User: What is the starting design, and how does it sit on its target?

The target is a dATP/dGTP diphosphohydrolase N-terminal domain-containing protein: MSTKTKMKPLPKWFNGDVYPKGGTVENIFTGEPAELNANELSMYDLIMGLTMILERTGYRSEKLMKDHRRGLDWFRRANALAYMILLD

The binder is a nanobody, numbered sequentially along its chain: QVQLQESGGGLVQPGGSLRLSCAASGSLFSNIIMGWYRQTPGNQRELVATISDGGITNYADSLKGRFTISRENAENTVYLQMNSLKPEDTAIYYCKYDGLLKPWIKISYWGQGTQVTVSS

This is the structural model for those sequences.
């Protein structure tokens, strides 16, 4: 790994909140921590928001389900370790 | 979004005192808990003390009475007063800032650490 880890840019379809810095986020069920950069935190927020909306609406929006899957795919490629801790 | 700057570390003789400070800046959250953790080589970070935005403190049992955490209301700064220092207190001391980004997202930020060395 190089001495710099390049932050994966958010995709053009991204429409969630954009944060300037990352941080340590805990899995809400296990408490296990994961380190996220700014864009990973932004996408994680969107993924969790979409999950809540989809659960409240019975998974009826094809657009939101597509965005949720694309978000998960983006996140897995950006930070596989954090994906396993937070989203698997 | 939150940046932490620790200071006040250094070299001190056994029995001495040090006061660490940690200033938080940037886009600060609500429901804040700030605190201090310490780490020696090869070991996990261990709790030293925390303080909530309402002033509720918590200490590691072994350090109660020697260390005091406090906060400066207007400057988002916490302090750790360390008295009666022992060689066992030698470690890197890290400031931690815990907040809620969303009700379901607990996020933490860490400072870069300040070295405390207690030796004769």
């Amino acid at each position: 790994m190089s001495t710099k880890t390049k932050m994966k840019p958010l995709p053009k379809w991204f429409n969630g909140d954009v944060y300037p810095k990352g941080g340590t986020v805990e899995n809400i069920f296990t408490g296990e921590p994961a380190e996220l950069n700014a864009n990973e935190l932004s996408m994680y927020d969107l993924i969790m928001g979409l999950t809540m909306i989809l659960e409240r609406t019975g998974y009826r929006s094809e657009k939101l389900m597509k965005d949720h899957r694309r978000g998960l795919d983006w996140f897995r490629r950006a930070n596989a370790l954090a994906y396993m801790i937070l989203l698997d | 979004q939150v940046q932490l700057q620790e200071s006040g570390g250094g070299l001190v003789q056994p029995g001495g005192s040090l006061r660490l400070s940690c200033a938080a800046s940037g886009s600060l959250f609500s429901n804040i808990i700030m605190g201090w953790y310490r780490q020696t080589p090869g070991n996990q970070r261990e709790l030293v003390a925390t303080i909530s935005d309402g002033g509720i403190t918590n200490y590691a049992d072994s350090l109660k009475g020697r260390f005091t955490i406090s906060r400066e209301n207007a400057e988002n700064t916490v302090y750790l007063q360390m008295n009666s220092l022992k060689p066992e207190d030698t470690a890197i001391y890290y400031c931690k800032y815990d907040g809620l980004l969303k009700p379901w997202i607990k996020i933490s930020y860490w400072g870069q650490g300040t070295q405390v060395t207690v030796s004769s």

Advisor: It sits mainly on its CDR3 loop. The binder's L101, W104, I105 and I107 cover a largely hydrophobic target patch, K102 and K106 pair with acidic residues, and S108 makes a backbone hydrogen bond to a target strand. All structures and effects here come from computational prediction, not measurement.

User: Tighter or looser predicted binding after K102Y?

Advisor: Much looser. In the parent, the best design so far, K102 forms salt bridges with the target's D17 and D45. Tyrosine has no charge to offer them, which may be why the mutant cannot be placed reliably.

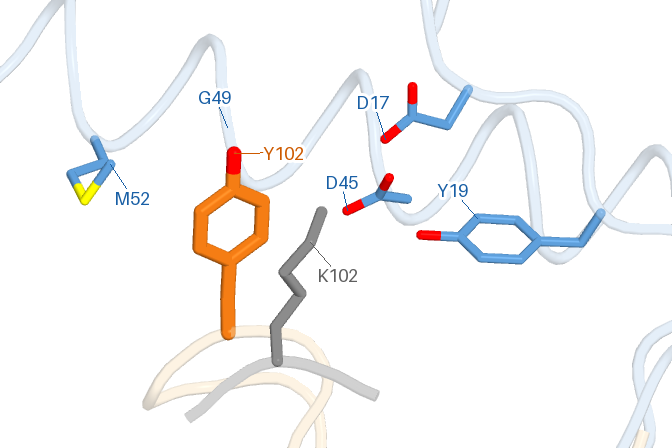
K102Y near the target's D17, Y19 and D45, with the old side chain gray, the new one orange and target residues blue. The close-ups each come from a single predicted structure, whose polar contacts are dashed; a bond that most other predictions lack is treated as absent in the text.

User: Is L101Q/I107H/S108T/Y109T a predicted improvement or regression?

Advisor: A regression, with an uncertain pose. The parent's L101 rests against the target's Y19 and L41, and I107 against G23, V25 and L41. Polar replacements plausibly suit this greasy patch poorly, though Y109's hydrogen bond to the target's G22 backbone is also at stake.

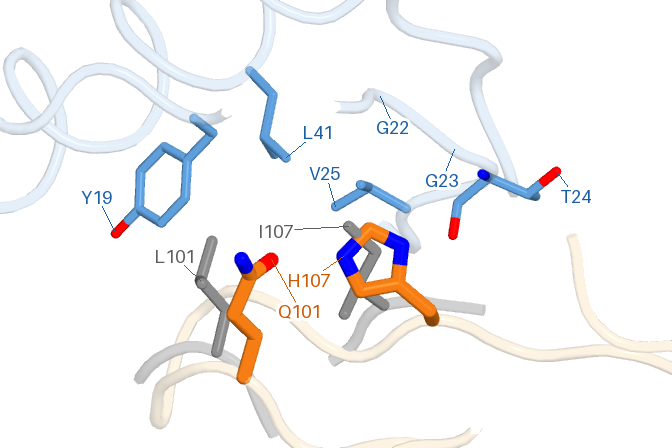
I107H and L101Q near the target's Y19, V25 and L41.

User: Is L101R/K102H/I105L/I107L predicted to bind less well than the parent?

Advisor: Yes, weaker binding is predicted, and no dependable pose emerges. Histidine is mostly neutral, so the salt bridges at 102 probably suffer. The other substitutions charge or reshape hydrophobic contacts, including I105's with the target's V25, Y44 and D45. Their effects cannot be separated.

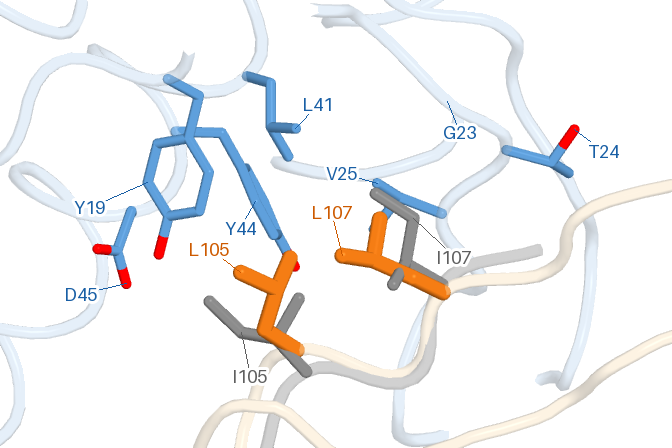
I105L and I107L near the target's V25, L41 and Y44.

User: Is W104L expected to enhance or reduce affinity?

Advisor: Neither is expected. W104 lies against the target's M48 and M52. Leucine keeps M52 while the binder's I105 picks up M48, apparently compensating for the missing ring. The parent keeps W104.

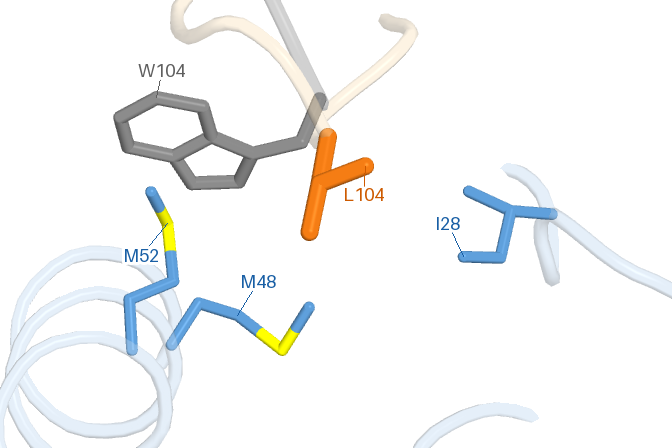
W104L near the target's M48 and M52.

User: Tighter or looser predicted binding after L101F/I105F/S108A/Y109W?

Advisor: Much looser, with no trustworthy pose. Phenylalanines replace the aliphatic side chains that meet the target's Y19, V25, L41 and Y44, and Y109 grows too. Crowding is plausible, but no single substitution can be blamed.

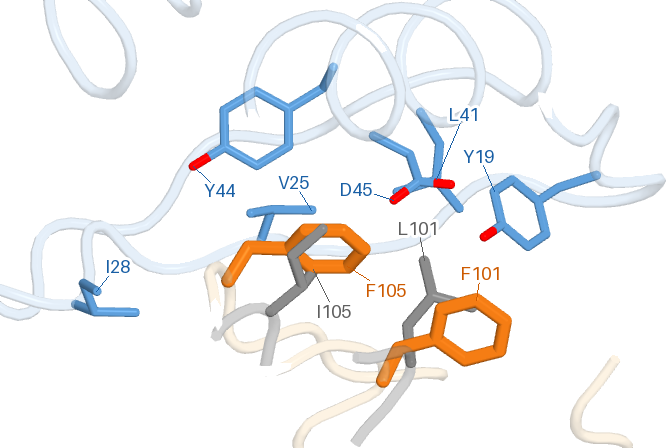
I105F and L101F near the target's Y19, L41 and Y44.

User: For predicted binding, is K106R an improvement or a regression?

Advisor: An improvement. K106 forms a salt bridge with the target's E26. Arginine still lies against E26, but the modelled link is now a backbone-to-backbone hydrogen bond, suggesting that the loop settles better along the target strand. This mutant becomes the parent.

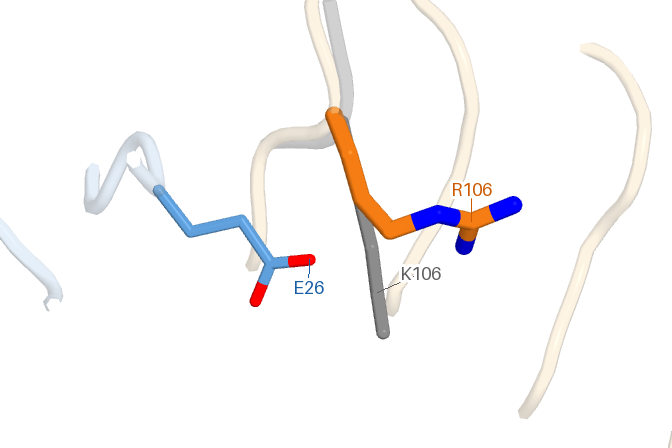
K106R beside the target's E26.

User: Would R106I be expected to bind less well?

Advisor: Yes, far weaker binding is expected, and the placement becomes unreliable. Isoleucine could in principle keep the backbone bond, so R106's length or positive charge beside the target's E26 seems to matter.

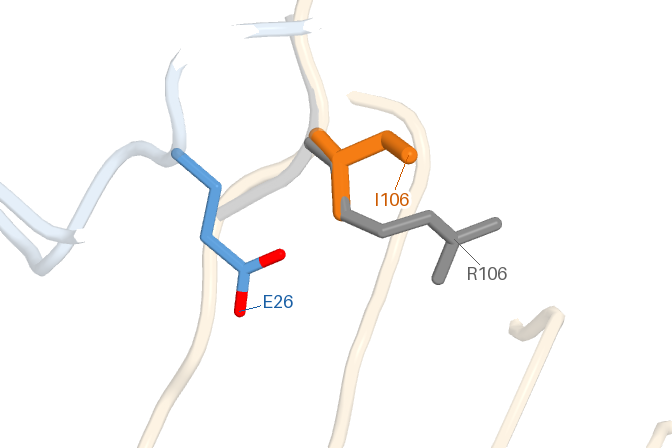
R106I beside the target's E26.

User: Is K102L expected to be affinity-enhancing or affinity-reducing?

Advisor: Expected to be strongly reducing, leaving no clear pose. Leucine, like tyrosine, cannot form salt bridges with the target's D17 and D45, which points to charge as the requirement.

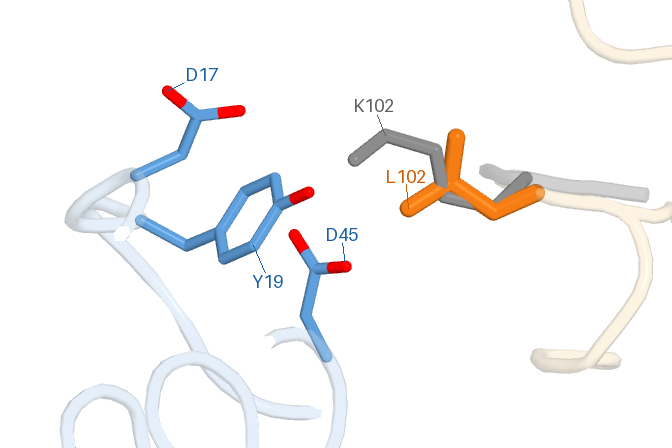
K102L near the target's D17, Y19 and D45.

User: Tighter or looser predicted binding after L101D/K102G/I107V/Y109I?

Advisor: Much looser, and the pose is unresolved. Glycine removes the charge at 102, probably damaging enough by itself. Aspartate also puts an acid where L101 meets hydrophobic surface, while I107 and Y109, which flank the target's G23, both shrink.

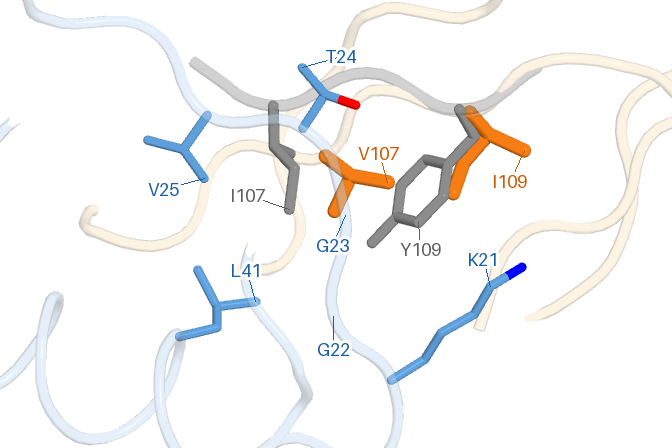
I107V and Y109I, laid onto the parent's pose, near the target's K21, G23 and V25.

User: Does R106F count as an improvement or a regression?

Advisor: A large predicted regression, without a credible pose. Phenylalanine is bulky but uncharged, so size alone apparently cannot replace arginine against the target's E26.

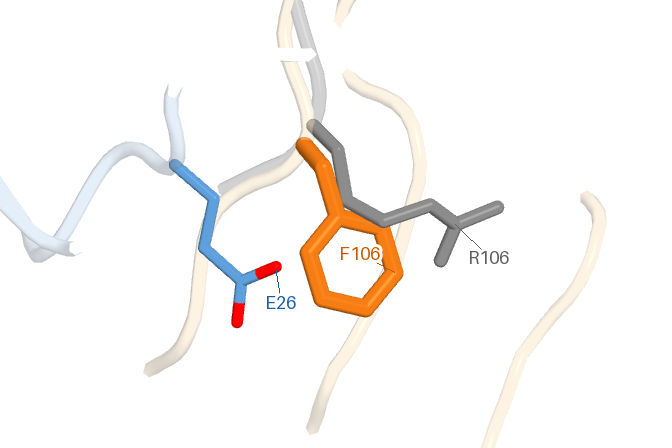
R106F beside the target's E26.

User: Is L28T/D98N/K102R/S108T predicted to bind less well?

Advisor: No, better binding is predicted. R102 keeps the salt bridges to the target's D17 and D45 and adds a hydrogen bond to Y19. D98 has no steady contact, whereas N98 hydrogen-bonds to the target's E26, and removing an acid there may also ease repulsion. T108 preserves the backbone bond to the target's T24, and position 28 in CDR1 stays out of contact. The credit cannot be divided, and all four carry forward.

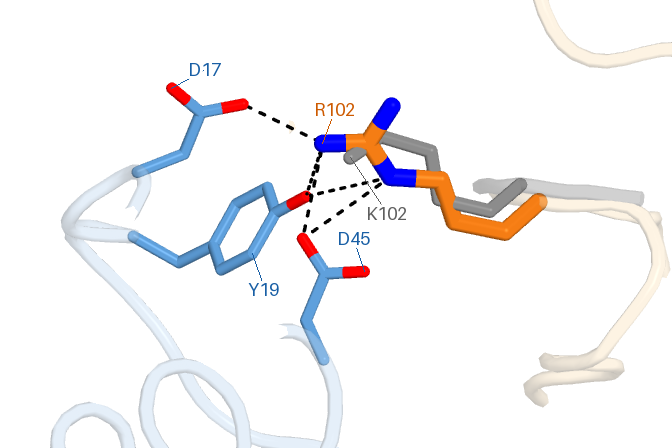
K102R near the target's D17, Y19 and D45.

User: Is T28N/N31D/G54D/N98S expected to enhance or reduce affinity?

Advisor: Expected to reduce it. Serine loses N98's hydrogen bond to the target's E26, R106's side-on contact with E26 fades, and a W104 hydrogen bond to the target's D45 disappears, although Y109 gains contact with G23. Positions 28, 31 and 54 make no steady contact, but added negative charge may be unhelpful near an acidic site.

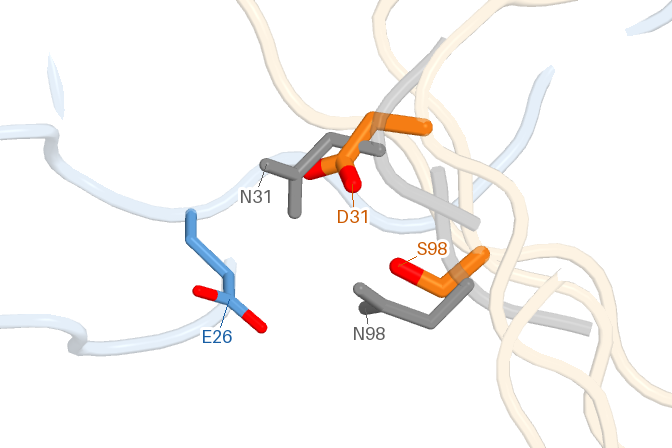
N98S and N31D, with the target's E26.

User: Tighter or looser predicted binding after R106Y?

Advisor: Much looser, with no settled pose. Tyrosine's hydroxyl can donate a hydrogen bond, yet that seems a poor substitute for a flexible, positive side chain beside the target's E26.

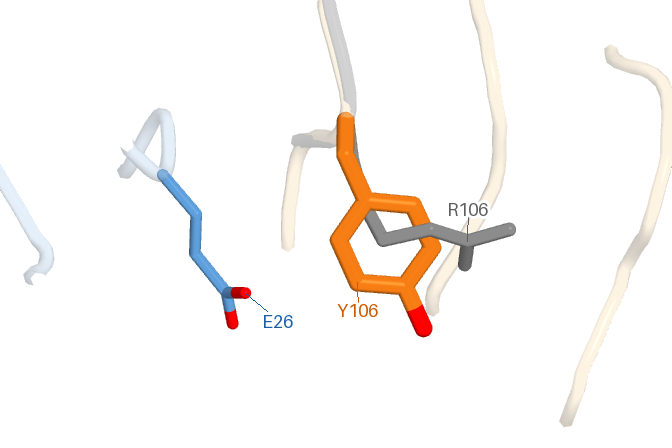
R106Y beside the target's E26.

User: Is L101I/I105V/R106Q/Y109L an improvement or a regression for modelled binding?

Advisor: A large predicted regression, and the pose is doubtful. Glutamine drops the charge beside the target's E26, consistent with the earlier losses at 106. However, valine also shortens I105, which touches the target's V25, L41, Y44 and D45, so the cause is not isolated.

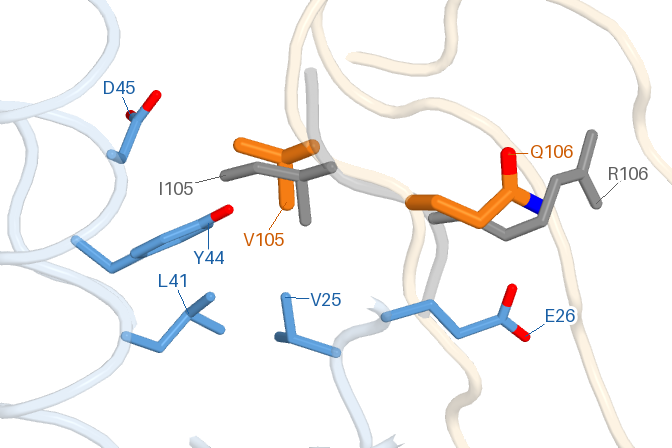
I105V and R106Q near the target's V25, E26 and Y44.

User: Would R102V/R106P/T108S/Y109Q be expected to bind less well?

Advisor: Yes, much weaker binding is expected, with no reliable placement. Both arginines facing the target's acids are gone, and proline lacks the backbone NH with which position 106 could bond to E26. Any effect at 108 or 109 is masked.

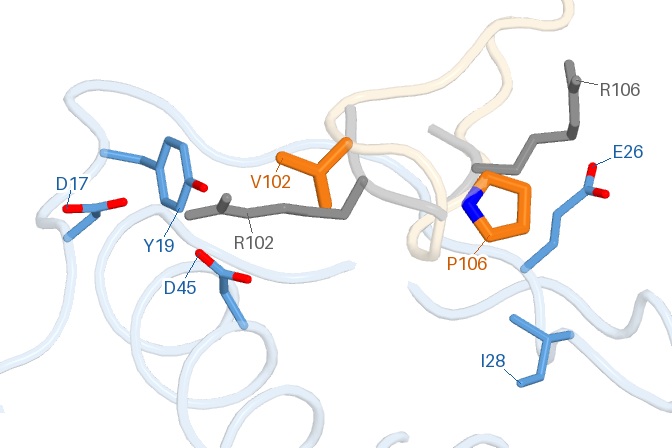
R106P and R102V near the target's D17, E26 and D45.

User: Is I107P expected to be enhancing or reducing?

Advisor: Expected to be strongly reducing, with the pose left uncertain. I107 covers the target's G23, V25 and L41 and lies between the binder residues that bond to the strand's backbone. Proline probably both shrinks that contact and distorts the pairing.

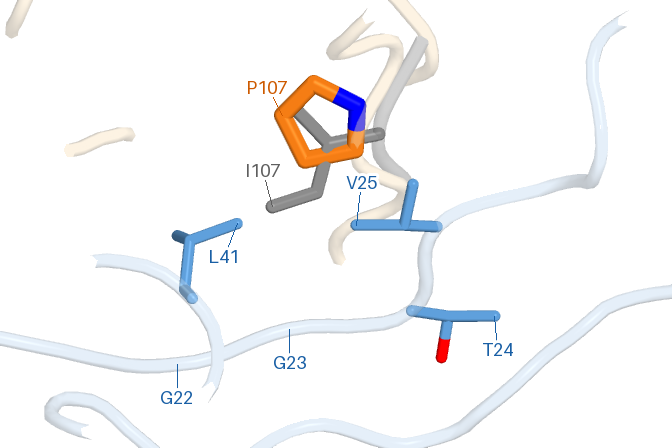
I107P near the target's G23, V25 and L41.

User: Tighter or looser predicted binding after F29L?

Advisor: Tighter, and it becomes the parent. Neither side chain at this CDR1 position touches the target steadily, and W104's hydrogen bond to the target's D45 is lost, so the contacts do not explain the gain.

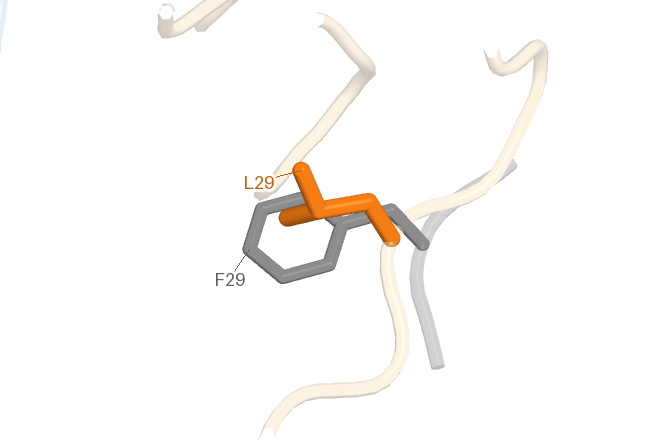
F29L, with no target residue close enough to be drawn.

User: Which design is best overall?

Advisor: That last mutant, which carries L28T/F29L/D98N/K102R/K106R/S108T. It is predicted to bind far better than the start, although confidence in its interface is only moderate.

Its sequence is: QVQLQESGGGLVQPGGSLRLSCAASGSTLSNIIMGWYRQTPGNQRELVATISDGGITNYADSLKGRFTISRENAENTVYLQMNSLKPEDTAIYYCKYNGLLRPWIRITYWGQGTQVTVSS

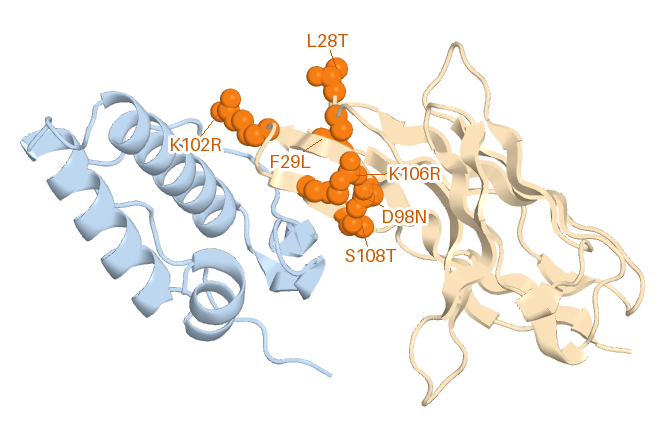
The final complex, with the target pale blue, the binder pale orange and side chains that differ from the start as orange spheres.

User: What does this target want from a binder?

Advisor: The predictions favor a CDR3 with long, positive side chains at 102, facing the target's D17 and D45, and at 106, beside E26. Arginine outperforms lysine at 106, while its benefit at 102, like that of N98, appears only in combination. They also favor backbone pairing from 106 and 108 to the target's E26 and T24.

Aliphatic L101, I105 and I107 cover the target's Y19, V25, L41 and Y44, and Y109 lies by K21 and G22. These are best kept, though only 107 is tested alone. Position 104, by the target's methionines, accepts tryptophan or leucine. The predictions argue against uncharged residues at 102 or 106, proline in the pairing stretch and, less certainly, polar or aromatic replacements for the aliphatic residues.